# Pairing a minibinder with a strand of a CarD family regulator

An exposed β-strand poses a particular chemical problem. Its backbone offers hydrogen bonds, but water can satisfy those too, so a binder must line up with the strand and also accommodate the side chains around it. On this target, a CarD family transcriptional regulator, those include flexible methionines, polar amides and charges of both signs.

The target sequence is: MFKAGDRVVYPMQGIGIVQNIEEKIFSGQKKQYCIIKMLKNNMEIMIPTDRVLTSNLRMISDTSTLENILANVHDKSSSEDEEITSKQRYQLNMDKIKSGSLQDSAEVVYDLTLINKQKALNSSEKQMLNTARKFLIDEITLIKDITESEANAFLKATIN

The starting design, a minibinder of 82 residues, is: SAADFYSSKEEIKEELKREFSEEAKVSEFIEVVDLRIENGIIIMIVHIKDQKGKYFQVNITVREENGKPKPRFLLIPYDPPQ

The predicted pose of the binder on its target:
């Protein structure tokens, strides 16, 4: 169960902090919901607690989980072989980003970074890489309590 | 009053839709459910659909802060009736 002060990830919206858990009457029915203040924009999300399990809302990862993911990302990427088309790879990477998974975002960053070293990414691939990097960097800043610049340098040293 | 930065309610609707689209990047605007001005604060309630097909009510409030209209967005997921 989430509580006030919890640092969370809402898939596709990014990092946030649980502000409180409130009970309100809605259509004559008492309903409890979680209010999340998003950290990188002017949005708040009010999610009914009975929808939390299906929302893929999650706590931020801990340091050991982050480090394990980054240490093993090259092994996971090499299991995706080169037989799929560029269009199939793009769709696969998009599905990974939409999942909200830290592991999946790290895989997208690694794969596209590696490809970019060999030949320039097209416009769509660059945008996808930037999106996945932003989600990953943002979560790293919370996990390690460091600046965005420091998180970017950490990621470059680990992935590149 | 936050309303003083706009010429009309139609301008308010269009500008707030545009500003929300910049924050969220992905929206289909289904309808503006409510638009009112109370105590110098603009309140707009809109229903949207995101690129994943999920529906949200967005409560938009605009206050004047530092001589500028400052919007804030509260997103509440909902399931539309079939």
């Amino acid at each position: 169960m989430f509580k006030a002060g919890d640092r969370v990830v809402y898939p596709m919206q990014g990092i946030g902090i649980v502000q409180n858990i409130e009970e309100k009457i809605f259509s004559g029915q008492k309903k409890q919901y979680c209010i999340i203040k998003m950290l990188k924009n002017n949005m708040e999300i009010m999610i009914p607690t009975d929808r939390v399990l299906t929302s893929n809302l999650r706590m931020i990862s801990d340091t050991s989980t982050l480090e394990n993911i980054l240490a093993n990302v090259h092994d996971k990427s090499s299991s995706e072989d080169e037989e799929i088309t560029s269009k199939q790879r793009y769709q696969l990477n998009m599905d990974k980003i939409k999942s909200g998974s830290l592991q999946d975002s790290a895989e997208v960053v690694y794969d596209l970074t590696l490809i970019n070293k060999q030949k320039a990414l097209n416009s769509s691939e660059k945008q996808m890489l930037n999106t996945a990097r932003k989600f990953l960097i943002d979560e790293i800043t919370l996990i390690k309590d460091i600046t965005e610049s420091e998180a970017n340098a950490f990621l470059k040293a680990t992935i590149n | 009053s936050a309303a003083d930065f706009y010429s009309s309610k139609e301008e308010i609707k269009e500008e707030l839709k545009r500003e929300f689209s910049e924050e969220a990047k992905v929206s289909e605007f289904i309808e503006v459910v409510d638009l009112r001005i109370e105590n110098g604060i603009i309140i707009m309630i809109v229903h949207i659909k995101d690129q994943k097909g999920k529906y949200f009510q967005v409560n938009i409030t605009v206050r004047e802060e530092n001589g500028k209209p400052k919007p804030r967005f509260l997103l509440i997921p909902y399931d539309p009736p079939q």

All structures and binding outcomes here are computed rather than measured.

In the starting model, the binder's fourth strand runs alongside the target, with binder F73 and L75 making backbone hydrogen bonds to target N42, E44 and M46. The binder's first helix and its loops supply the flanking contacts. Every edit is to the binder, and each mutant is compared with the working design, meaning the best one so far.

## The fourth strand and the loop beyond it

Carrying P71Q, the binder is predicted to attach to the target about as firmly as before. This proline in the fourth strand only grazes target N42, and glutamine does likewise. The new amide apparently finds no useful partner, and proline stays.

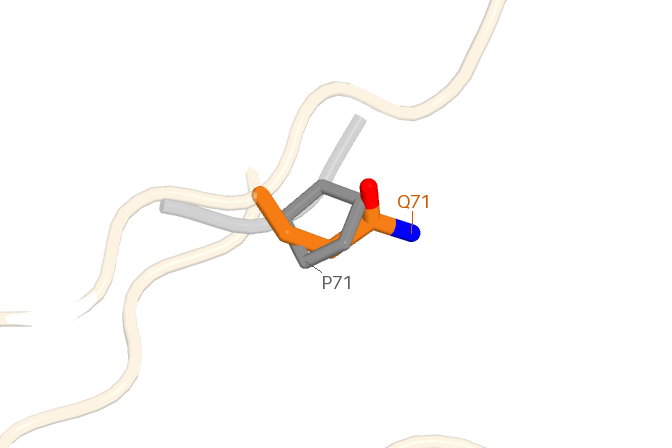
P71Q is shown with the old side chain in gray and the new one in orange; target residues, blue in other close-ups, are too distant to be drawn. Each close-up shows one of several predicted models, with close polar atoms joined by dashes; the text goes by what most predictions agree on, which may be fewer bonds.

If R72L is introduced, binding is expected to suffer. Binder R72, also in the fourth strand, lies near target K37, so removing a positive charge might seem helpful. Yet the mutant cannot be placed reliably on the target. The old contacts do not explain the loss, and arginine is retained.

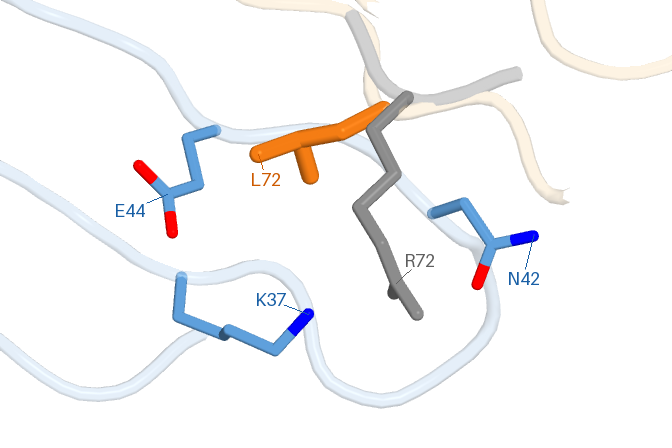
The R72L edit is shown with target K37, N42 and E44.

Within the binder, the D79N edit decreases predicted affinity. D79 sits in the loop after the fourth strand and forms a salt bridge with target R51. Asparagine has nearly the same shape without the charge, and the mutant has no dependable bound arrangement. This suggests that the charge itself matters, and the working design keeps it.

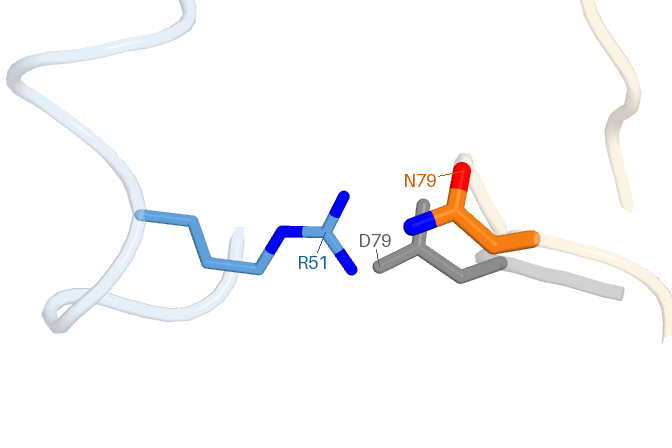
The D79N edit is shown beside target R51.

Versus the working design, F73W+L74N+L75Y is predicted to be the weaker binder. Before the edits, binder F73 rests against target N42 and M43, L74 against target E44, and L75 against target M43. Afterward, the binding geometry is uncertain. Larger rings may crowd the paired strands, and asparagine generally favors strands less than leucine does, but no single edit can be blamed. None is kept.

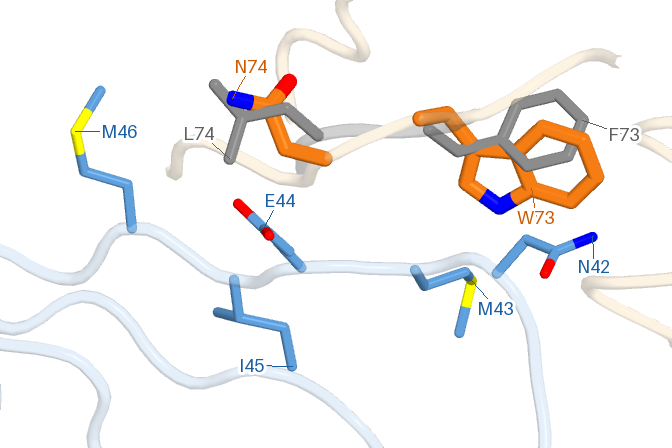
F73W and L74N are shown with target N42 through M46, with the mutant laid onto the working design's pose.

With L74V in place, the modelled binder engages the target better than the working design does. Leucine lies against target E44, whereas valine meets target M46, a more natural partner for a hydrocarbon side chain. Valine also branches at its β-carbon, which suits an extended backbone and may steady the pairing.

The effects spread beyond the edit. Binder E23 gains contact with target M43, and binder Q51 and P71 gain backbone hydrogen bonds to target K98 and N42, respectively, although binder F73 loses its packing against N42. L74V joins the working design.

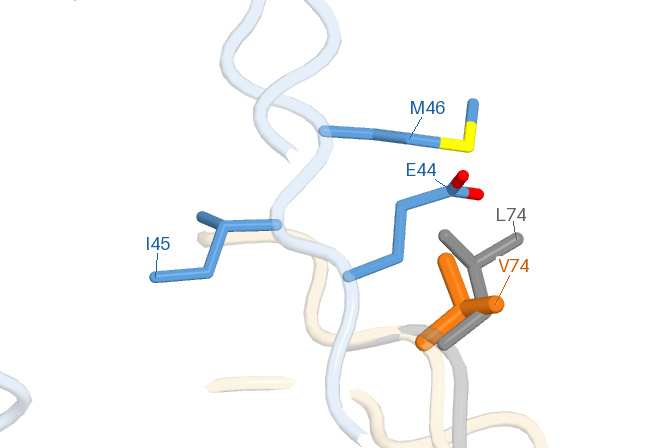
The L74V edit is shown with target E44, I45 and M46.

## The first helix and its neighbors around target M43

With E23Q, the prediction is that the binder plausibly holds the target just as well. E23, in the first helix, hydrogen-bonds to the backbone of target N42 and leans on target M43. Glutamine preserves that bond while settling against target N41 and N42. The negative charge therefore seems dispensable, but the edit brings no advantage and is set aside.

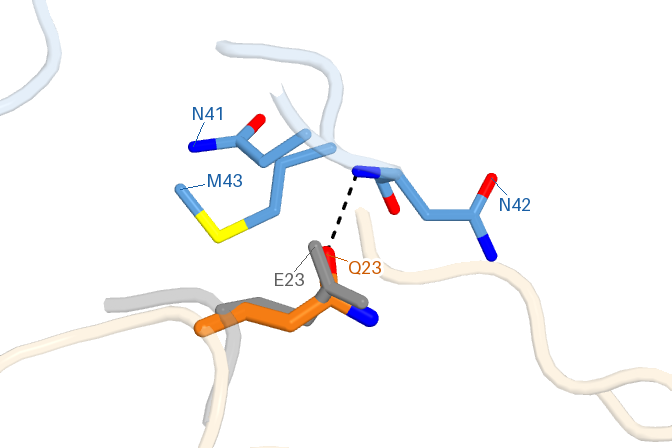
The E23Q edit is shown with target N41, N42 and M43.

Carrying F20N, the binder is expected to attach far less firmly. F20, in the same helix, makes only glancing contact with target M43, yet the asparagine mutant has no trustworthy placement. So small a contact hardly explains so large a loss. The ring may support the binder's own hydrophobic packing, a job poorly suited to a polar residue that also tends to destabilize helices. F20 stays.

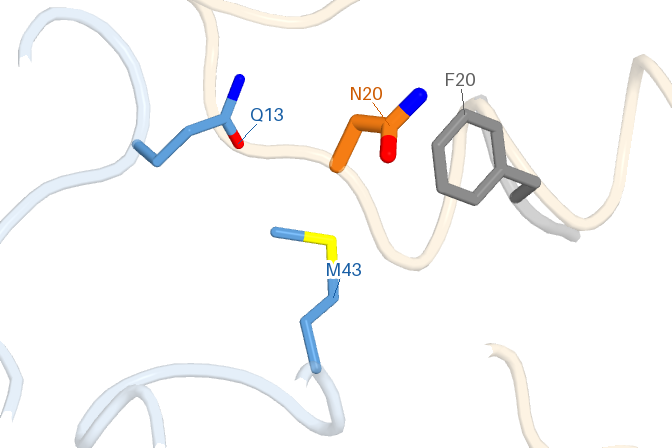
F20N is shown with target Q13 and M43, with the mutant laid onto the working design's pose.

If F20A+P71H+F73D is introduced, the computed verdict is weaker binding. Alanine loses the light touch of binder F20 on target M43. On the fourth strand, H71 keeps the backbone bond to target N42, while D73 still contacts target M43 and pairs with target E44. Elsewhere, binder A24 gains a backbone bond to target Q13 and binder Q51 meets target M12, but binder E23 loses its bond to the N42 backbone.

Contacts can persist while their chemistry changes: aspartate is probably a poorer neighbor for methionine than phenylalanine is. The smaller side chain at position 20 could also be responsible, and all three edits are dropped.

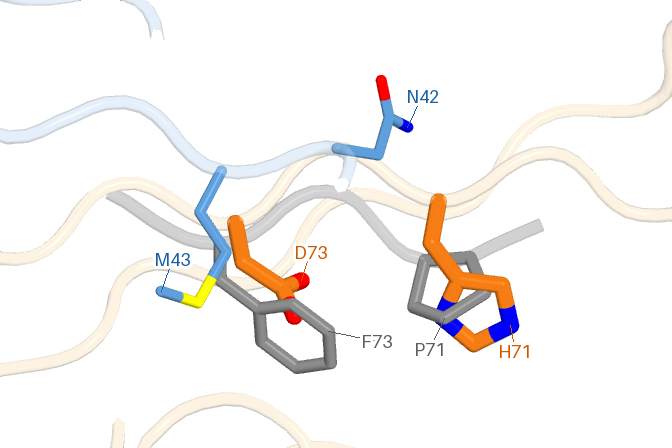
F73D and P71H are shown with target N42 and M43.

## The flanking loops and the second strand

The D79I edit sharply decreases the binder's predicted affinity. Isoleucine can offer target R51 neither a salt bridge nor a side-chain hydrogen bond, and the complex no longer takes a well-defined form. Together with D79N, this points to a need for negative charge in this loop, so aspartate remains.

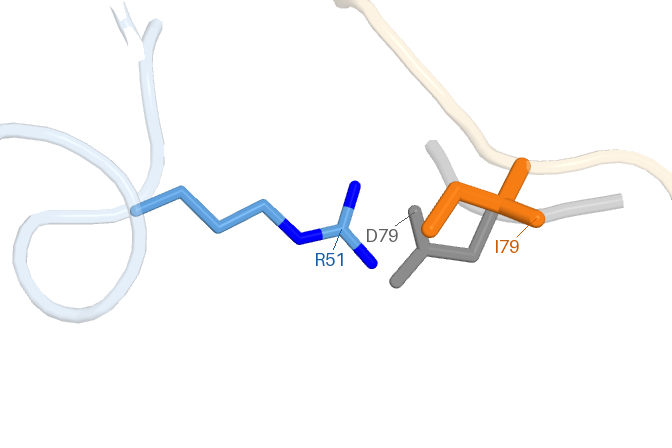
The D79I edit is shown beside target R51.

Versus the working design, the I42T mutant is probably an equally good binder in the model. Binder position 42 lies in the second strand, where neither residue has a lasting contact with the target. The pose nevertheless shifts. Binder E19 takes over from E23 in bonding to the target N42 backbone and touching target M43, binder A24 leaves M43, and binder S21 bonds to the backbone of target M12. These exchanges seem to balance, and the edit is not carried forward.

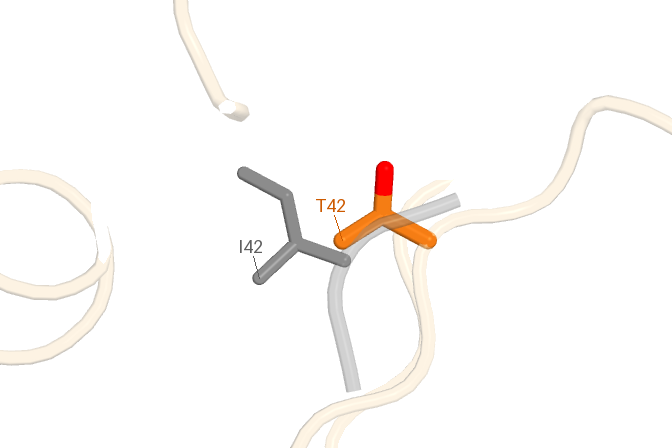
The I42T edit is shown with no target residue near enough to be drawn.

With K52A in place, the target is predicted to be engaged far better than by the working design. This loop lysine rests against target M12 and K98 and hydrogen-bonds to the K98 backbone. Alanine gives up the bond but keeps both packing contacts.

Why might less be better? Lysine brings a positive charge near another lysine, and its long side chain is costly to immobilize and to strip of water. Alanine may provide the useful contact without those costs, though the contacts alone do not establish this. The working design now carries L74V+K52A.

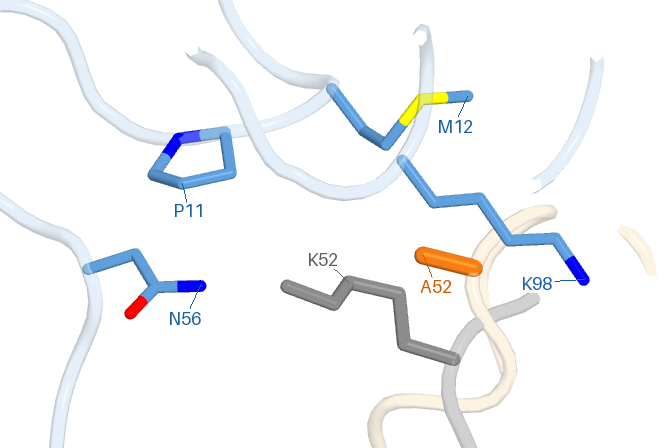
The K52A edit is shown with target P11, M12, N56 and K98.

With Y78W, modelled binding is plausibly unchanged. Tyrosine, in the loop after the fourth strand, just brushes target R51, and tryptophan does no more. Aromatic rings can stack against arginine, but the larger ring shows no sign of doing so here. The working design stays as it is.

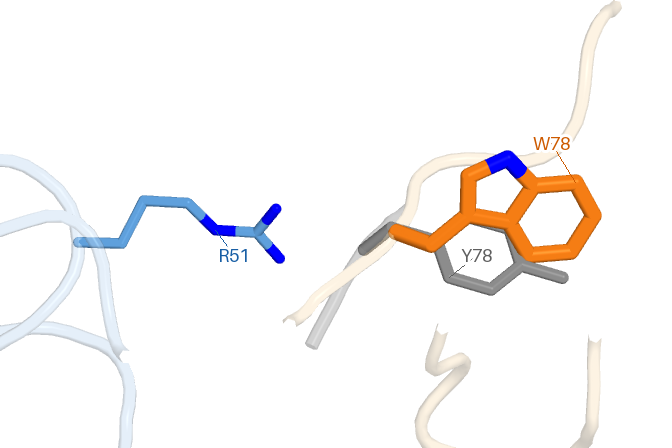
The Y78W edit is shown beside target R51.

## Charged positions in and beside the fourth strand

Carrying K70V, the binder is expected to attach with about equal firmness. Neither lysine nor valine maintains contact with the target from this part of the fourth strand. A strand-favoring residue apparently adds little here, and lysine is kept.

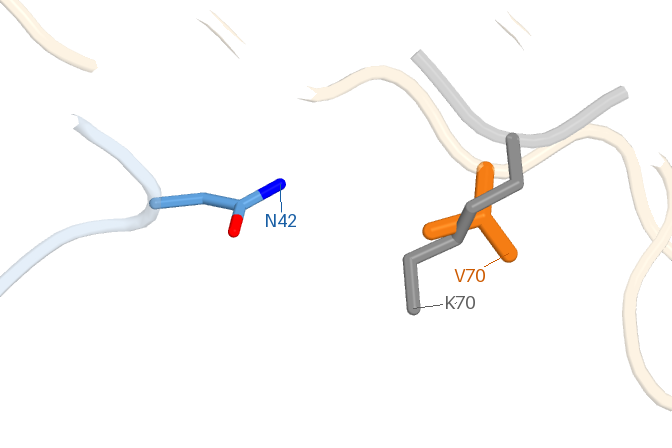
The K70V edit is shown with target N42.

If D79R is introduced, the prediction is impaired binding. The loop's salt bridge gives way to a positive charge close to target R51, presumably trading attraction for repulsion. Amide, hydrocarbon and cation all fare worse than aspartate at this position, and what they share is the missing carboxylate. D79 is retained.

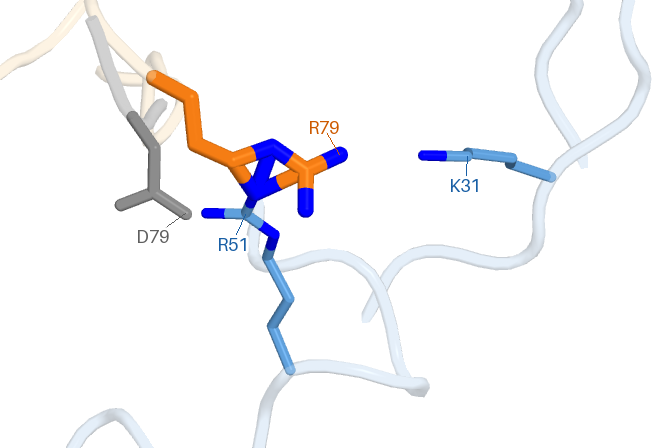
The D79R edit is shown with target K31 and R51.

Within the binder, R72S leaves computed affinity about the same. In the current working design, arginine only skims target N42, as does serine. Arginine is thus not essential, despite the R72L result. The position may tolerate a polar residue better than a greasy one, although the two edits are made in different backgrounds. R72S is not adopted.

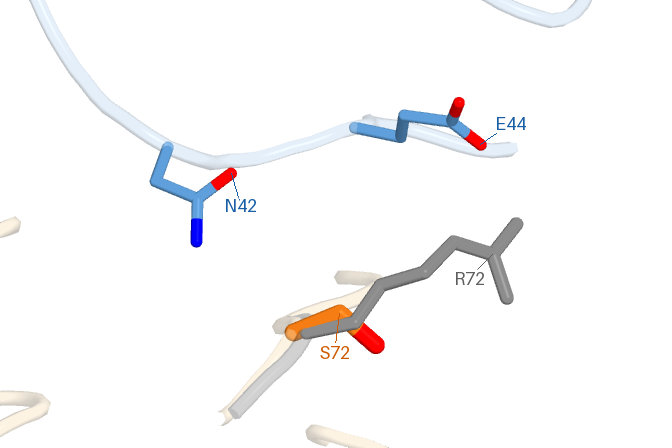
The R72S edit is shown with target N42 and E44.

## Packing around the target's methionines

Versus the working design, F20L+E23A+Y78W is predicted to be the stronger binder. Binder F20 by now rests against target M43, whereas leucine makes no persistent target contact. Alanine at position 23 keeps the backbone bond and packing with target N41, but sheds glutamate's contacts with target N42 and M43. W78 loses tyrosine's faint contact with target R51, and binder Q51 gains contact with target M12.

These changes, mostly losses, do not readily explain the gain. Leucine and alanine both favor helices, and leucine preserves hydrophobic bulk that asparagine and alanine lack at position 20, so the first helix may be better supported. Y78W alone is neutral, but credit within the combination cannot be assigned. All three edits enter the working design.

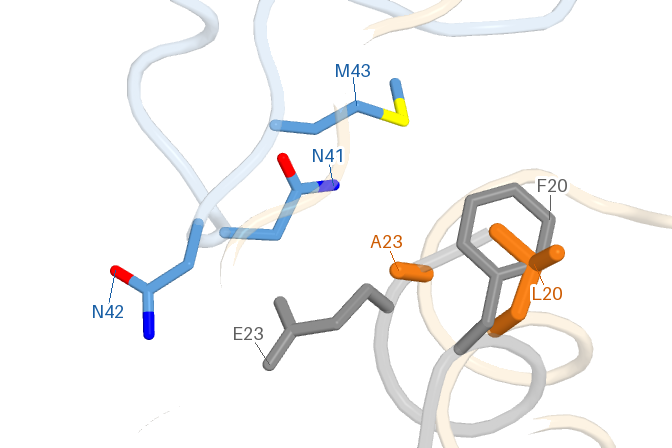
E23A and F20L are shown with target N41, N42 and M43.

With F56P+V74A+L75A in place, the modelled binder engages the target far worse than the working design does. Binder F56, in the third strand, lies against target Y10. Proline loses that contact and lacks the backbone NH that a strand commonly uses for pairing. A74 still touches target M46, while A75 keeps its backbone bonds to target E44 and M46 but loses leucine's packing with target M43 and I45.

Binder F73 and I76 gain contacts with target N42 and M46, respectively, but binder A23, D50 and Q51 lose interactions with target N41, Q13 and M12. Lost hydrophobic cover and a disturbed sheet are both plausible causes, and this mutant cannot separate them. Its edits are discarded.

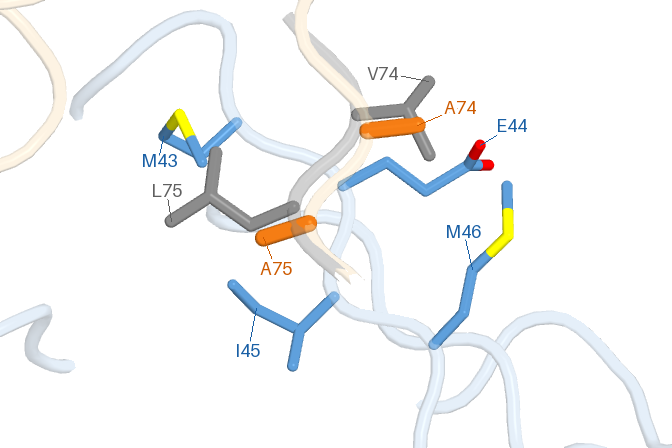
L75A and V74A are shown with target M43, E44, I45 and M46.

## The whole interface

The best design overall carries F20L+E23A+K52A+L74V+Y78W. It is predicted to bind far better than the starting design, and its interface is modelled with confidence.

Its sequence is: SAADFYSSKEEIKEELKRELSEAAKVSEFIEVVDLRIENGIIIMIVHIKDQAGKYFQVNITVREENGKPKPRFVLIPWDPPQ

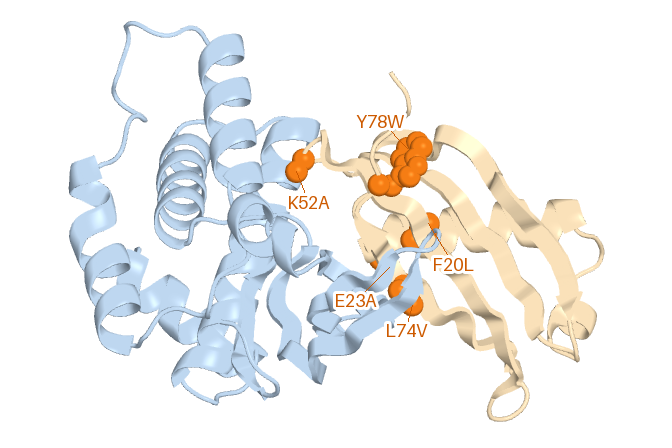
The whole final complex is shown with the target in pale blue, the binder in pale orange and the side chains that differ from the start as orange spheres.

The predictions favor a paired strand covered by hydrophobic side chains. Binder F73 and L75 make the backbone bonds to target N42, E44 and M46 while covering target M43, with L75 also reaching target I45. Valine is preferred over leucine at binder position 74, against target M46. Binder P77 extends the packing to target I47 and P48, and binder F56 supplies a ring beside target Y10, although their individual contributions are untested.

Around that strand, the models favor aspartate at binder position 79, facing target R51, and a small residue at 52, against target M12 and K98. Binder K25 and Q51 also touch M12, binder A24 and D50 bond to target Q13, and alanine suffices at binder position 23 beside target N41. Binder position 20 appears to need a sizable hydrophobic residue even without direct contact, while 42, 70, 71 and 78 tolerate the single edits tried.

The predictions argue against neutralizing or reversing the charge at binder position 79, and against lysine at 52, asparagine at 20 or leucine at 72. They also disfavor combinations that enlarge, shrink or add charge to the central hydrophobic side chains, even when the backbone pairing survives.